# Side-chain substitutions in a minibinder against a Megamimivirinae ankyrin repeat protein

The target was an ankyrin repeat protein from Megamimivirinae.

Target sequence: MMKMIIDNGFKVPYDTCMKIACKNGSLDVVKFLVEGKYYTYKLCEHCAVTLAFEHNHVDILKYLIDNNYIKYNVRFLLKSIELVMNRKYYDSLIYISTLSNFNKSKIIMVAKKNQIDVRDIFANIKLKYIYF

Starting binder sequence: MRRRRRVSRREREEIIREAEEFARPVKEYQRKHGSPRLLTSLAIIYFEVLAEYFGEEEAIELLREILRAVR

In silico complex, binder last:
């Protein structure tokens, strides 16, 4: 059944549409895809969410994570922190700090790895300073 | 620059038919939720996808036909 779809023509690659929407900041497209159930691959959620972090689209990040459309494990959290910290996307980092698997030690770990002054990071995201 | 991957007549017809079928629920969603930029955003994404598969020249031609068909 599915192999005959290729013989009958071009099929819209919804995973690619999701990635491009997350990259471009098109929240309306993201909502359409997930609410219409056109986006069904959970494995692609990391790629799409990474693109939203890479381009500082906090509204897309909040929509997808807060509504449980994607999983957000610790490994992905650390990658996300590194991405937004290096790009100085403090709005995204503030949102990350609200997630259940977040703690301040993860910011410190990533900052040390990237030789970033952690005090500057905490000042910009208005978290209570904790000296280590 | 000339692309090697060309769109056959059957592929062209299927692509336009698929876009027409897809445009129907998009227009309904726009009307229901007041998402005035949704169709435009999707047209841009469609162009990016088509250009990756067939090259920019074929993608522009296909997009023009799609936009006429879904108007």
């Amino acid at each position: 059944m599915m192999k005959m779809i290729i013989d009958n023509g071009f099929k819209v690659p919804y995973d690619t549409c999701m990635k491009i929407a997350c990259k471009n900041g098109s929240l309306d497209v993201v909502k359409f895809l997930v609410e219409g159930k056109y986006y069904t691959y959970k494995l692609c959620e990391h790629c799409a969410v990474t693109l939203a972090f890479e381009h500082n689209h906090v509204d897309i990040l909040k929509y997808l994570i807060d509504n449980n459309y994607i999983k957000y494990n610790v490994r992905f959290l650390l990658k996300s922190i590194e991405l937004v910290m290096n790009r100085k996307y403090y709005d995204s980092l503030i949102y990350i700090s609200t997630l259940s698997n977040f703690n301040k030690s993860k910011i410190i770990m990533v900052a040390k790895k990237n030789q970033i002054d952690v005090r500057d990071i905490f000042a910009n995201i208005k978290l209570k300073y904790i000296y280590f | 620059m000339r692309r090697r991957r060309r769109v056959s007549r059957r592929e062209r017809e299927e692509i336009i038919r698929e876009a027409e079928e897809f445009a129907r629920p998009v227009k309904e969603y726009q009307r229901k939720h007041g998402s005035p930029r949704l169709l435009t955003s999707l047209a841009i994404i469609y162009f990016e996808v088509l250009a990756e598969y067939f090259g920019e020249e074929e993608a522009i031609e296909l997009l023009r036909e799609i936009l006429r068909a879904v108007r």

All structures and changes in binding were predicted computationally, with nothing measured in the laboratory.

## 1. L42M

Binder L42, in helix 2, lay against target V29 and F32. Replacing it with methionine improved predicted binding, and the variant became the incumbent, the design to beat. M42 kept only the V29 contact, while binder Y53 gained one with target I5. The flexible, unbranched side chain may have let the helix settle differently.

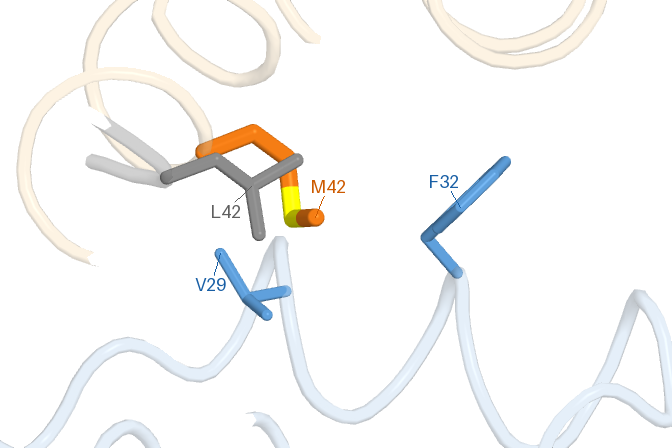
L42M beside target V29 and F32, with the old side chain in gray, the new in orange and target residues in blue. Here and below, any dashes link polar atoms that lie close in one sampled model; only those that persist from model to model count as bonds in the text.

## 2. I45V

I45V shortened a helix 2 side chain nestled among target C17, I20, A21 and V29. The variant ranked higher and was carried forward. Valine reached the same residues, although binder L50 lost target F10. This hydrophobic patch probably accommodated the smaller side chain more easily.

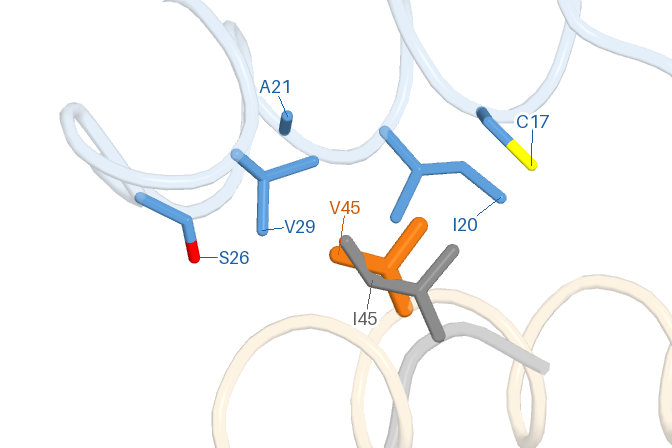
I45V with target C17, I20, A21, S26 and V29.

## 3. L38A

Alanine replaced binder L38, which contacted target D28, V29 and F32 from helix 2. Predicted binding fell sharply, and leucine was retained. The variant could not be placed reliably on the target, suggesting that leucine's nonpolar bulk helped anchor the helix.

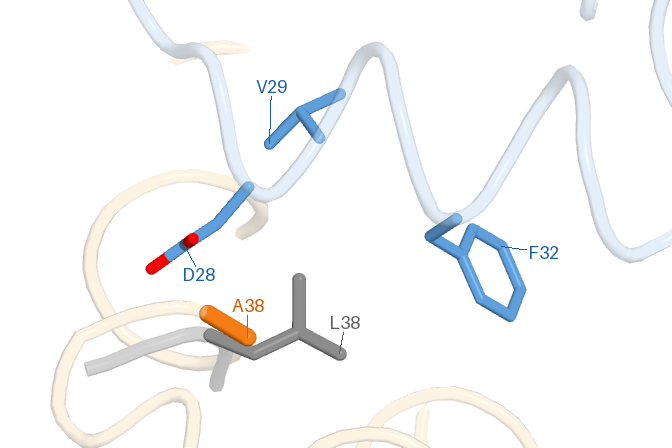
L38A with target D28, V29 and F32.

## 4. E48A and Y53W

Two helix 2 residues changed together: E48, which touched target I20 and hydrogen-bonded to N24, and Y53, which touched target M2. The pair came out behind in the prediction and was dropped. A48 kept I20 but lost the hydrogen bond, and W53 rested on target P13 instead. Either the missing bond or the larger ring could have been responsible.

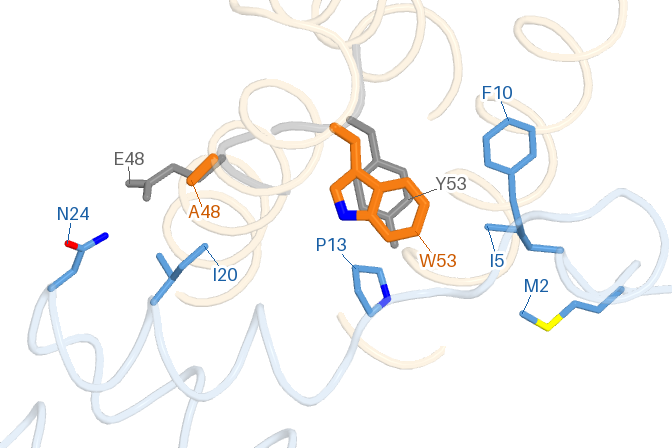
E48A and Y53W with target M2, I5, F10, P13, I20 and N24.

## 5. L38I

Binder L38, lying against target D28, V29 and F32, was exchanged for its isomer isoleucine. This gave a poorer predicted binder, and the incumbent stayed. I38 reached D28 and V29 but not F32, so side-chain shape apparently mattered as well as hydrophobicity.

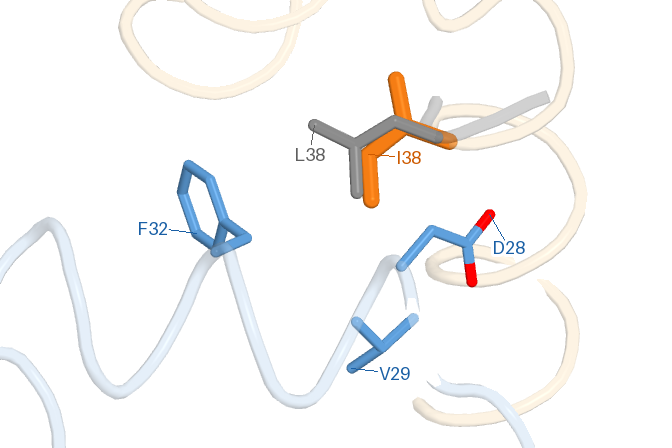
L38I with target D28, V29 and F32.

## 6. V45R and E48Y

Arginine replaced binder V45, which sat among target C17, I20, A21 and V29, and tyrosine replaced binder E48, the partner of target I20 and N24. The variant ranked far lower and was discarded. No dependable binding arrangement emerged. A long, charged side chain in a hydrophobic patch was a plausible cause, but E48Y may also have contributed.

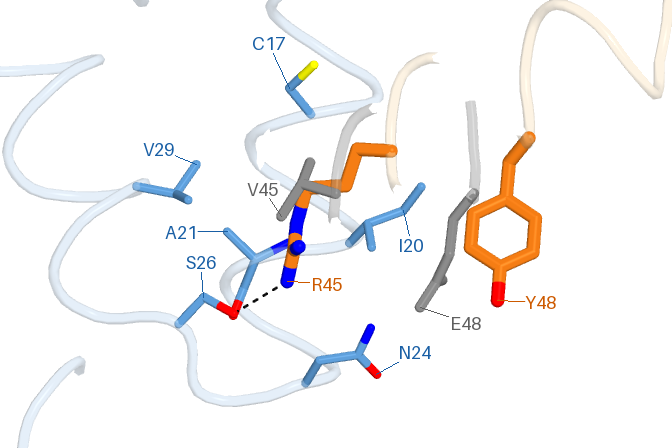
V45R and E48Y with target C17, I20, A21, N24, S26 and V29.

## 7. M42K

M42K placed lysine where the binder's methionine met target V29 and F32 in the incumbent. Predicted binding was greatly reduced, so methionine remained. The binder's placement became uncertain, probably because burying a charge against nonpolar residues is costly.

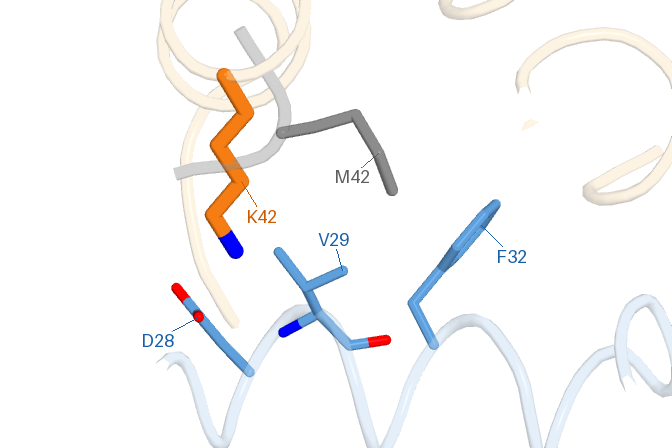
M42K, overlaid on the incumbent's pose, with target D28, V29 and F32.

## 8. E14S

In helix 1, binder E14 only grazed target F10. With serine in its place, the design came out ahead in the prediction and became the incumbent. S14 hydrogen-bonded to the F10 backbone, while binder Y53 gained target P13 and binder F54 gained target M2. A short hydroxyl side chain likely suited a close approach to the backbone better than glutamate did.

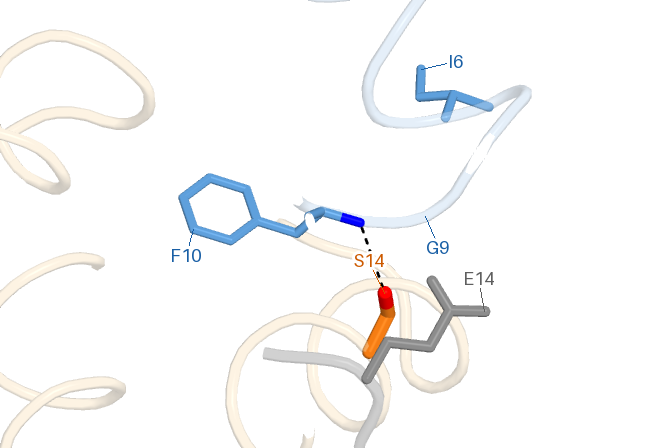
E14S with target I6, G9 and F10.

## 9. M42F and Y46Q

These helix 2 substitutions replaced M42, which touched target V29 and F32, and Y46, which touched target F10 and V12. The result was a much poorer predicted binder and was not kept. F42 added target L33, but Q46 made no stable contact. Despite gains elsewhere, binder E18 lost target F10, and binder F22 lost target V12 and F32. Removing the tyrosine ring, crowding position 42, or both may have unsettled helix 1.

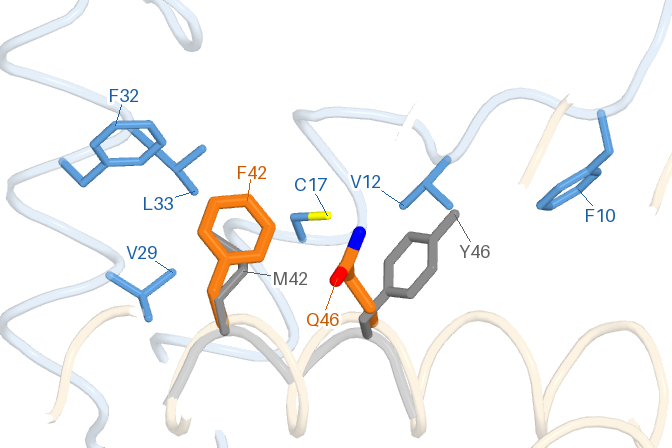
M42F and Y46Q with target F10, V12, C17, V29, F32 and L33.

## 10. V49T

Threonine replaced V49, a helix 2 residue resting on target P13, T16 and C17. The variant ranked lower, leaving the incumbent in place. T49 kept those neighbors and binder L50 gained target F10, but binder Y46 and Y53 lost F10, and Y53 also lost target I5. With size nearly unchanged, the likely cost was a hydroxyl in mostly nonpolar surroundings.

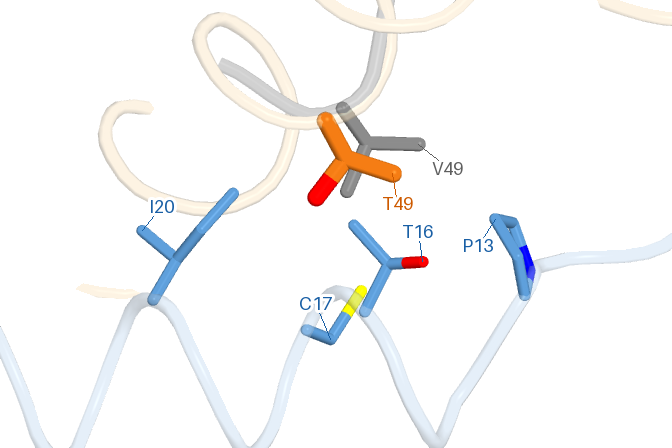
V49T with target P13, T16, C17 and I20.

## 11. E52D

E52D shortened a helix 2 glutamate that brushed target T16 and I20. Predicted binding was essentially unchanged, and the substitution was not adopted. D52 had no persistent contact, and binder Y53 and F54 lost target I5 and M2, respectively. These contacts apparently contributed little.

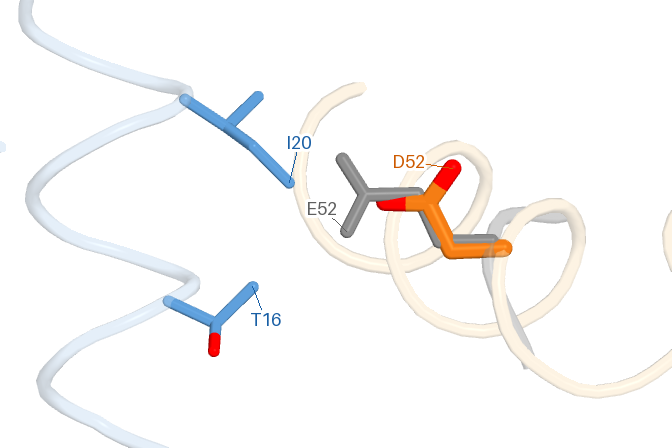
E52D with target T16 and I20.

## 12. I15V

Binder I15, which leaned on target F10 from helix 1, became valine. The variant ranked about level with the incumbent, which was retained. V15 still reached F10, suggesting that isoleucine's extra carbon was dispensable.

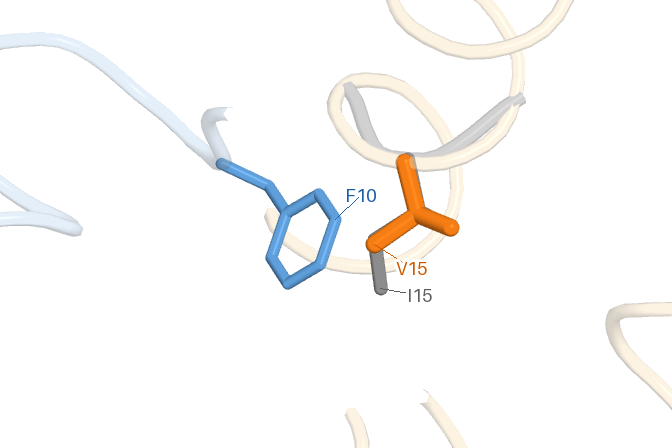
I15V with target F10.

## 13. R37I

Isoleucine replaced R37, a helix 2 residue in only glancing contact with target D28. The variant fell far behind in the prediction and was set aside. It had no reliable docking position, which so slight a contact did not explain. Lost electrostatic attraction to D28 was one possibility.

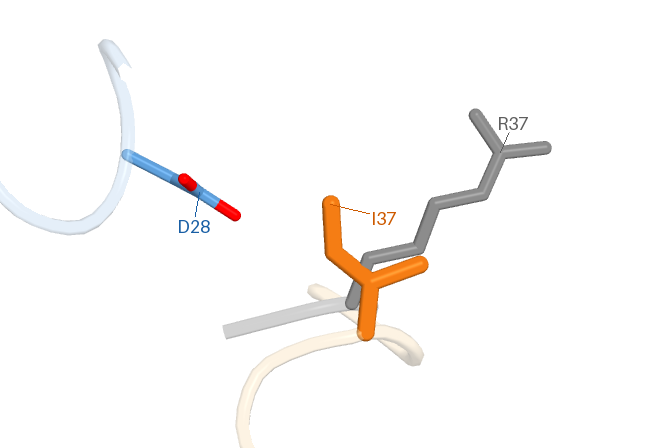
R37I, overlaid on the incumbent's pose, with target D28.

## 14. E18L and M42H

Leucine replaced E18 of helix 1, which lay along target F10, K11 and V12 and hydrogen-bonded to the V12 backbone. Histidine replaced binder M42, next to target V29 and F32. Predicted binding dropped steeply, and neither was kept. The complex could not be modelled with confidence. Losing a polar partner at 18 or introducing a polar ring at 42 could each have been the cause.

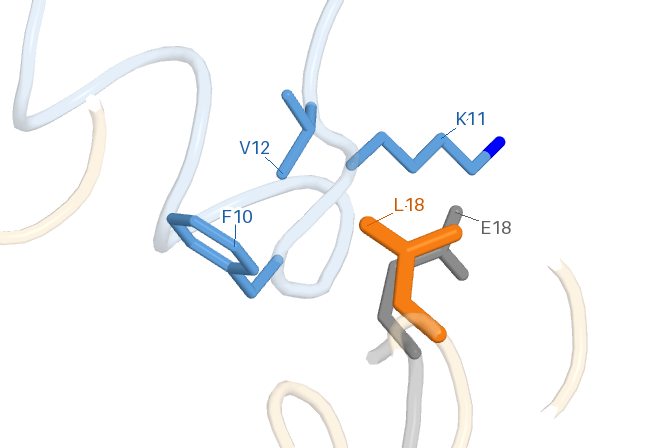
E18L with target F10, K11 and V12.

## 15. F22H and E48D

F22H altered a helix 1 residue touching target V12, Y14, F32 and Y38, while E48D shortened the partner of target I20 and N24. The pair ranked far below the incumbent and was rejected. D48 preserved its contacts, including the hydrogen bond. H22 kept V12 and hydrogen-bonded to Y14 but lost F32 and Y38, and binder M42 also lost F32. Poorer coverage of F32 was a plausible reason, although neither substitution was tested alone.

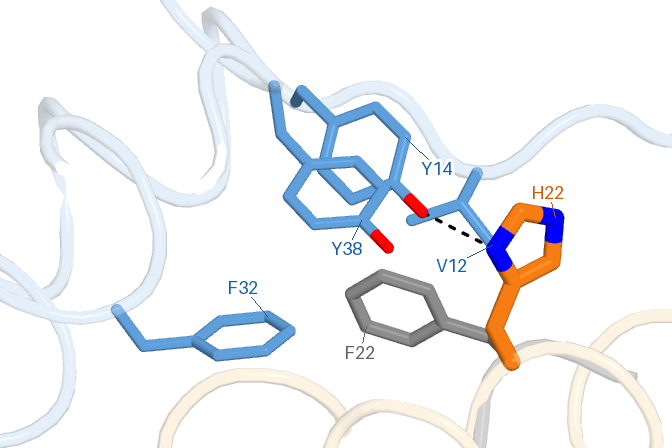
F22H with target V12, Y14, F32 and Y38.

## 16. E52K

E52K reversed the charge of the binder residue that skimmed target T16 and I20. Predicted binding stayed about the same, and glutamate was kept. K52 lightly touched target M2 and T16, while binder V49 lost T16. Charge seemed to matter little at this peripheral position.

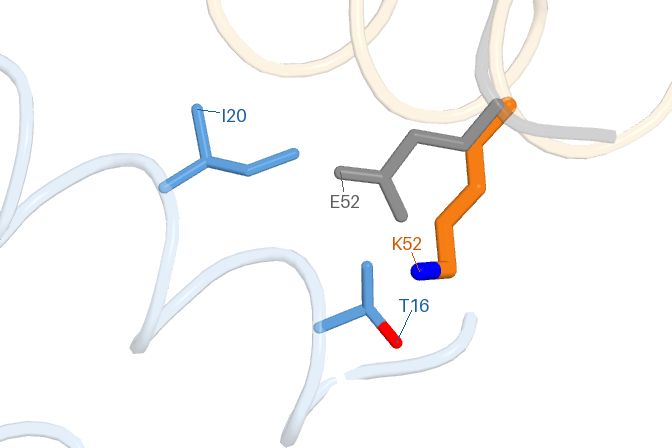
E52K with target T16 and I20.

## 17. I15V and F22L

In helix 1, valine replaced I15, beside target F10, and leucine replaced F22, beside target V12, Y14, F32 and Y38. Predicted binding improved, and both were carried forward. V15 kept F10, whereas L22 kept only F32. Binder S14 settled against target G9 and F10, and binder E18 formed a salt bridge with target K11, although binder V49 and F54 lost target T16 and M2, respectively. Because I15V alone had been neutral, F22L probably drove the gain, alone or with V15, perhaps by letting helix 1 sit closer to the target loop.

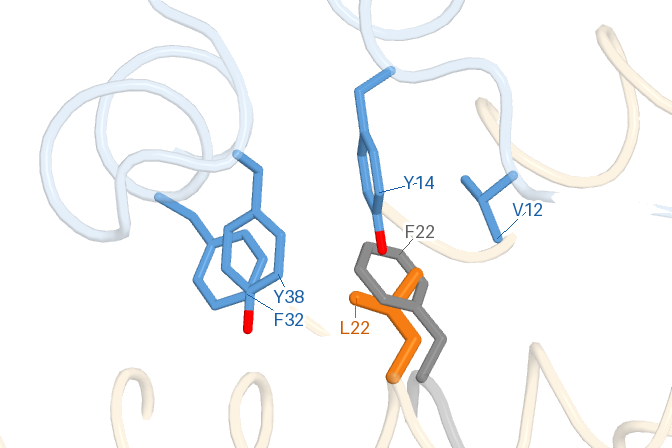
F22L with target V12, Y14, F32 and Y38.

## Final design and target preferences

Variant 17 was the best design, combining E14S, I15V, F22L, L42M and I45V. It ranked far above the starting design, and its interface was confidently predicted.

Final binder sequence: MRRRRRVSRRERESVIREAEELARPVKEYQRKHGSPRLLTSMAIVYFEVLAEYFGEEEAIELLREILRAVR

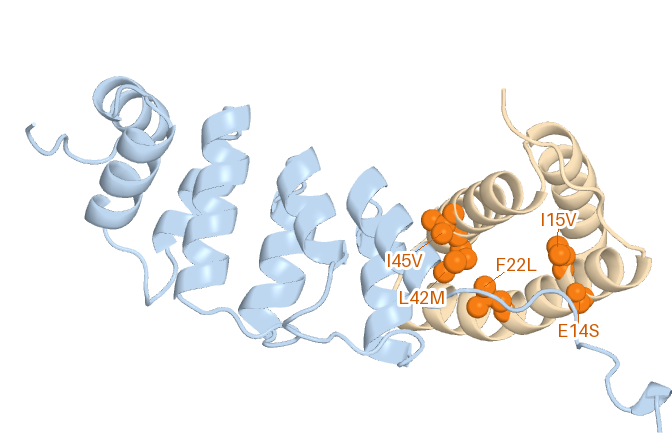
The final complex, with the target in pale blue, the binder in pale orange and side chains that differ from the start as orange spheres.

The predictions favored moderately sized nonpolar side chains against the target's helices: leucine at binder positions 22 and 38 and methionine at 42 around target V29 and F32, and valine at 45 and 49 around target C17. Binder P25, V26 and Y29 further enclosed F32, while binder V15, Y46, L50, Y53 and F54 surrounded target F10.

The favored design also paired binder S14 with the target F10 backbone, and binder E18, Y29, S41 and E48 with target K11, E35, D28 and N24, respectively. Binder position 15 tolerated isoleucine or valine, and 52 either charge.

The predictions disfavored alanine or isoleucine at binder position 38, lysine at 42, threonine at 49 and isoleucine at 37. Paired substitutions argued, less conclusively, against a charge at 45, histidine at 22, rings at 42, tryptophan at 53, and replacing binder E18, Y46 or E48.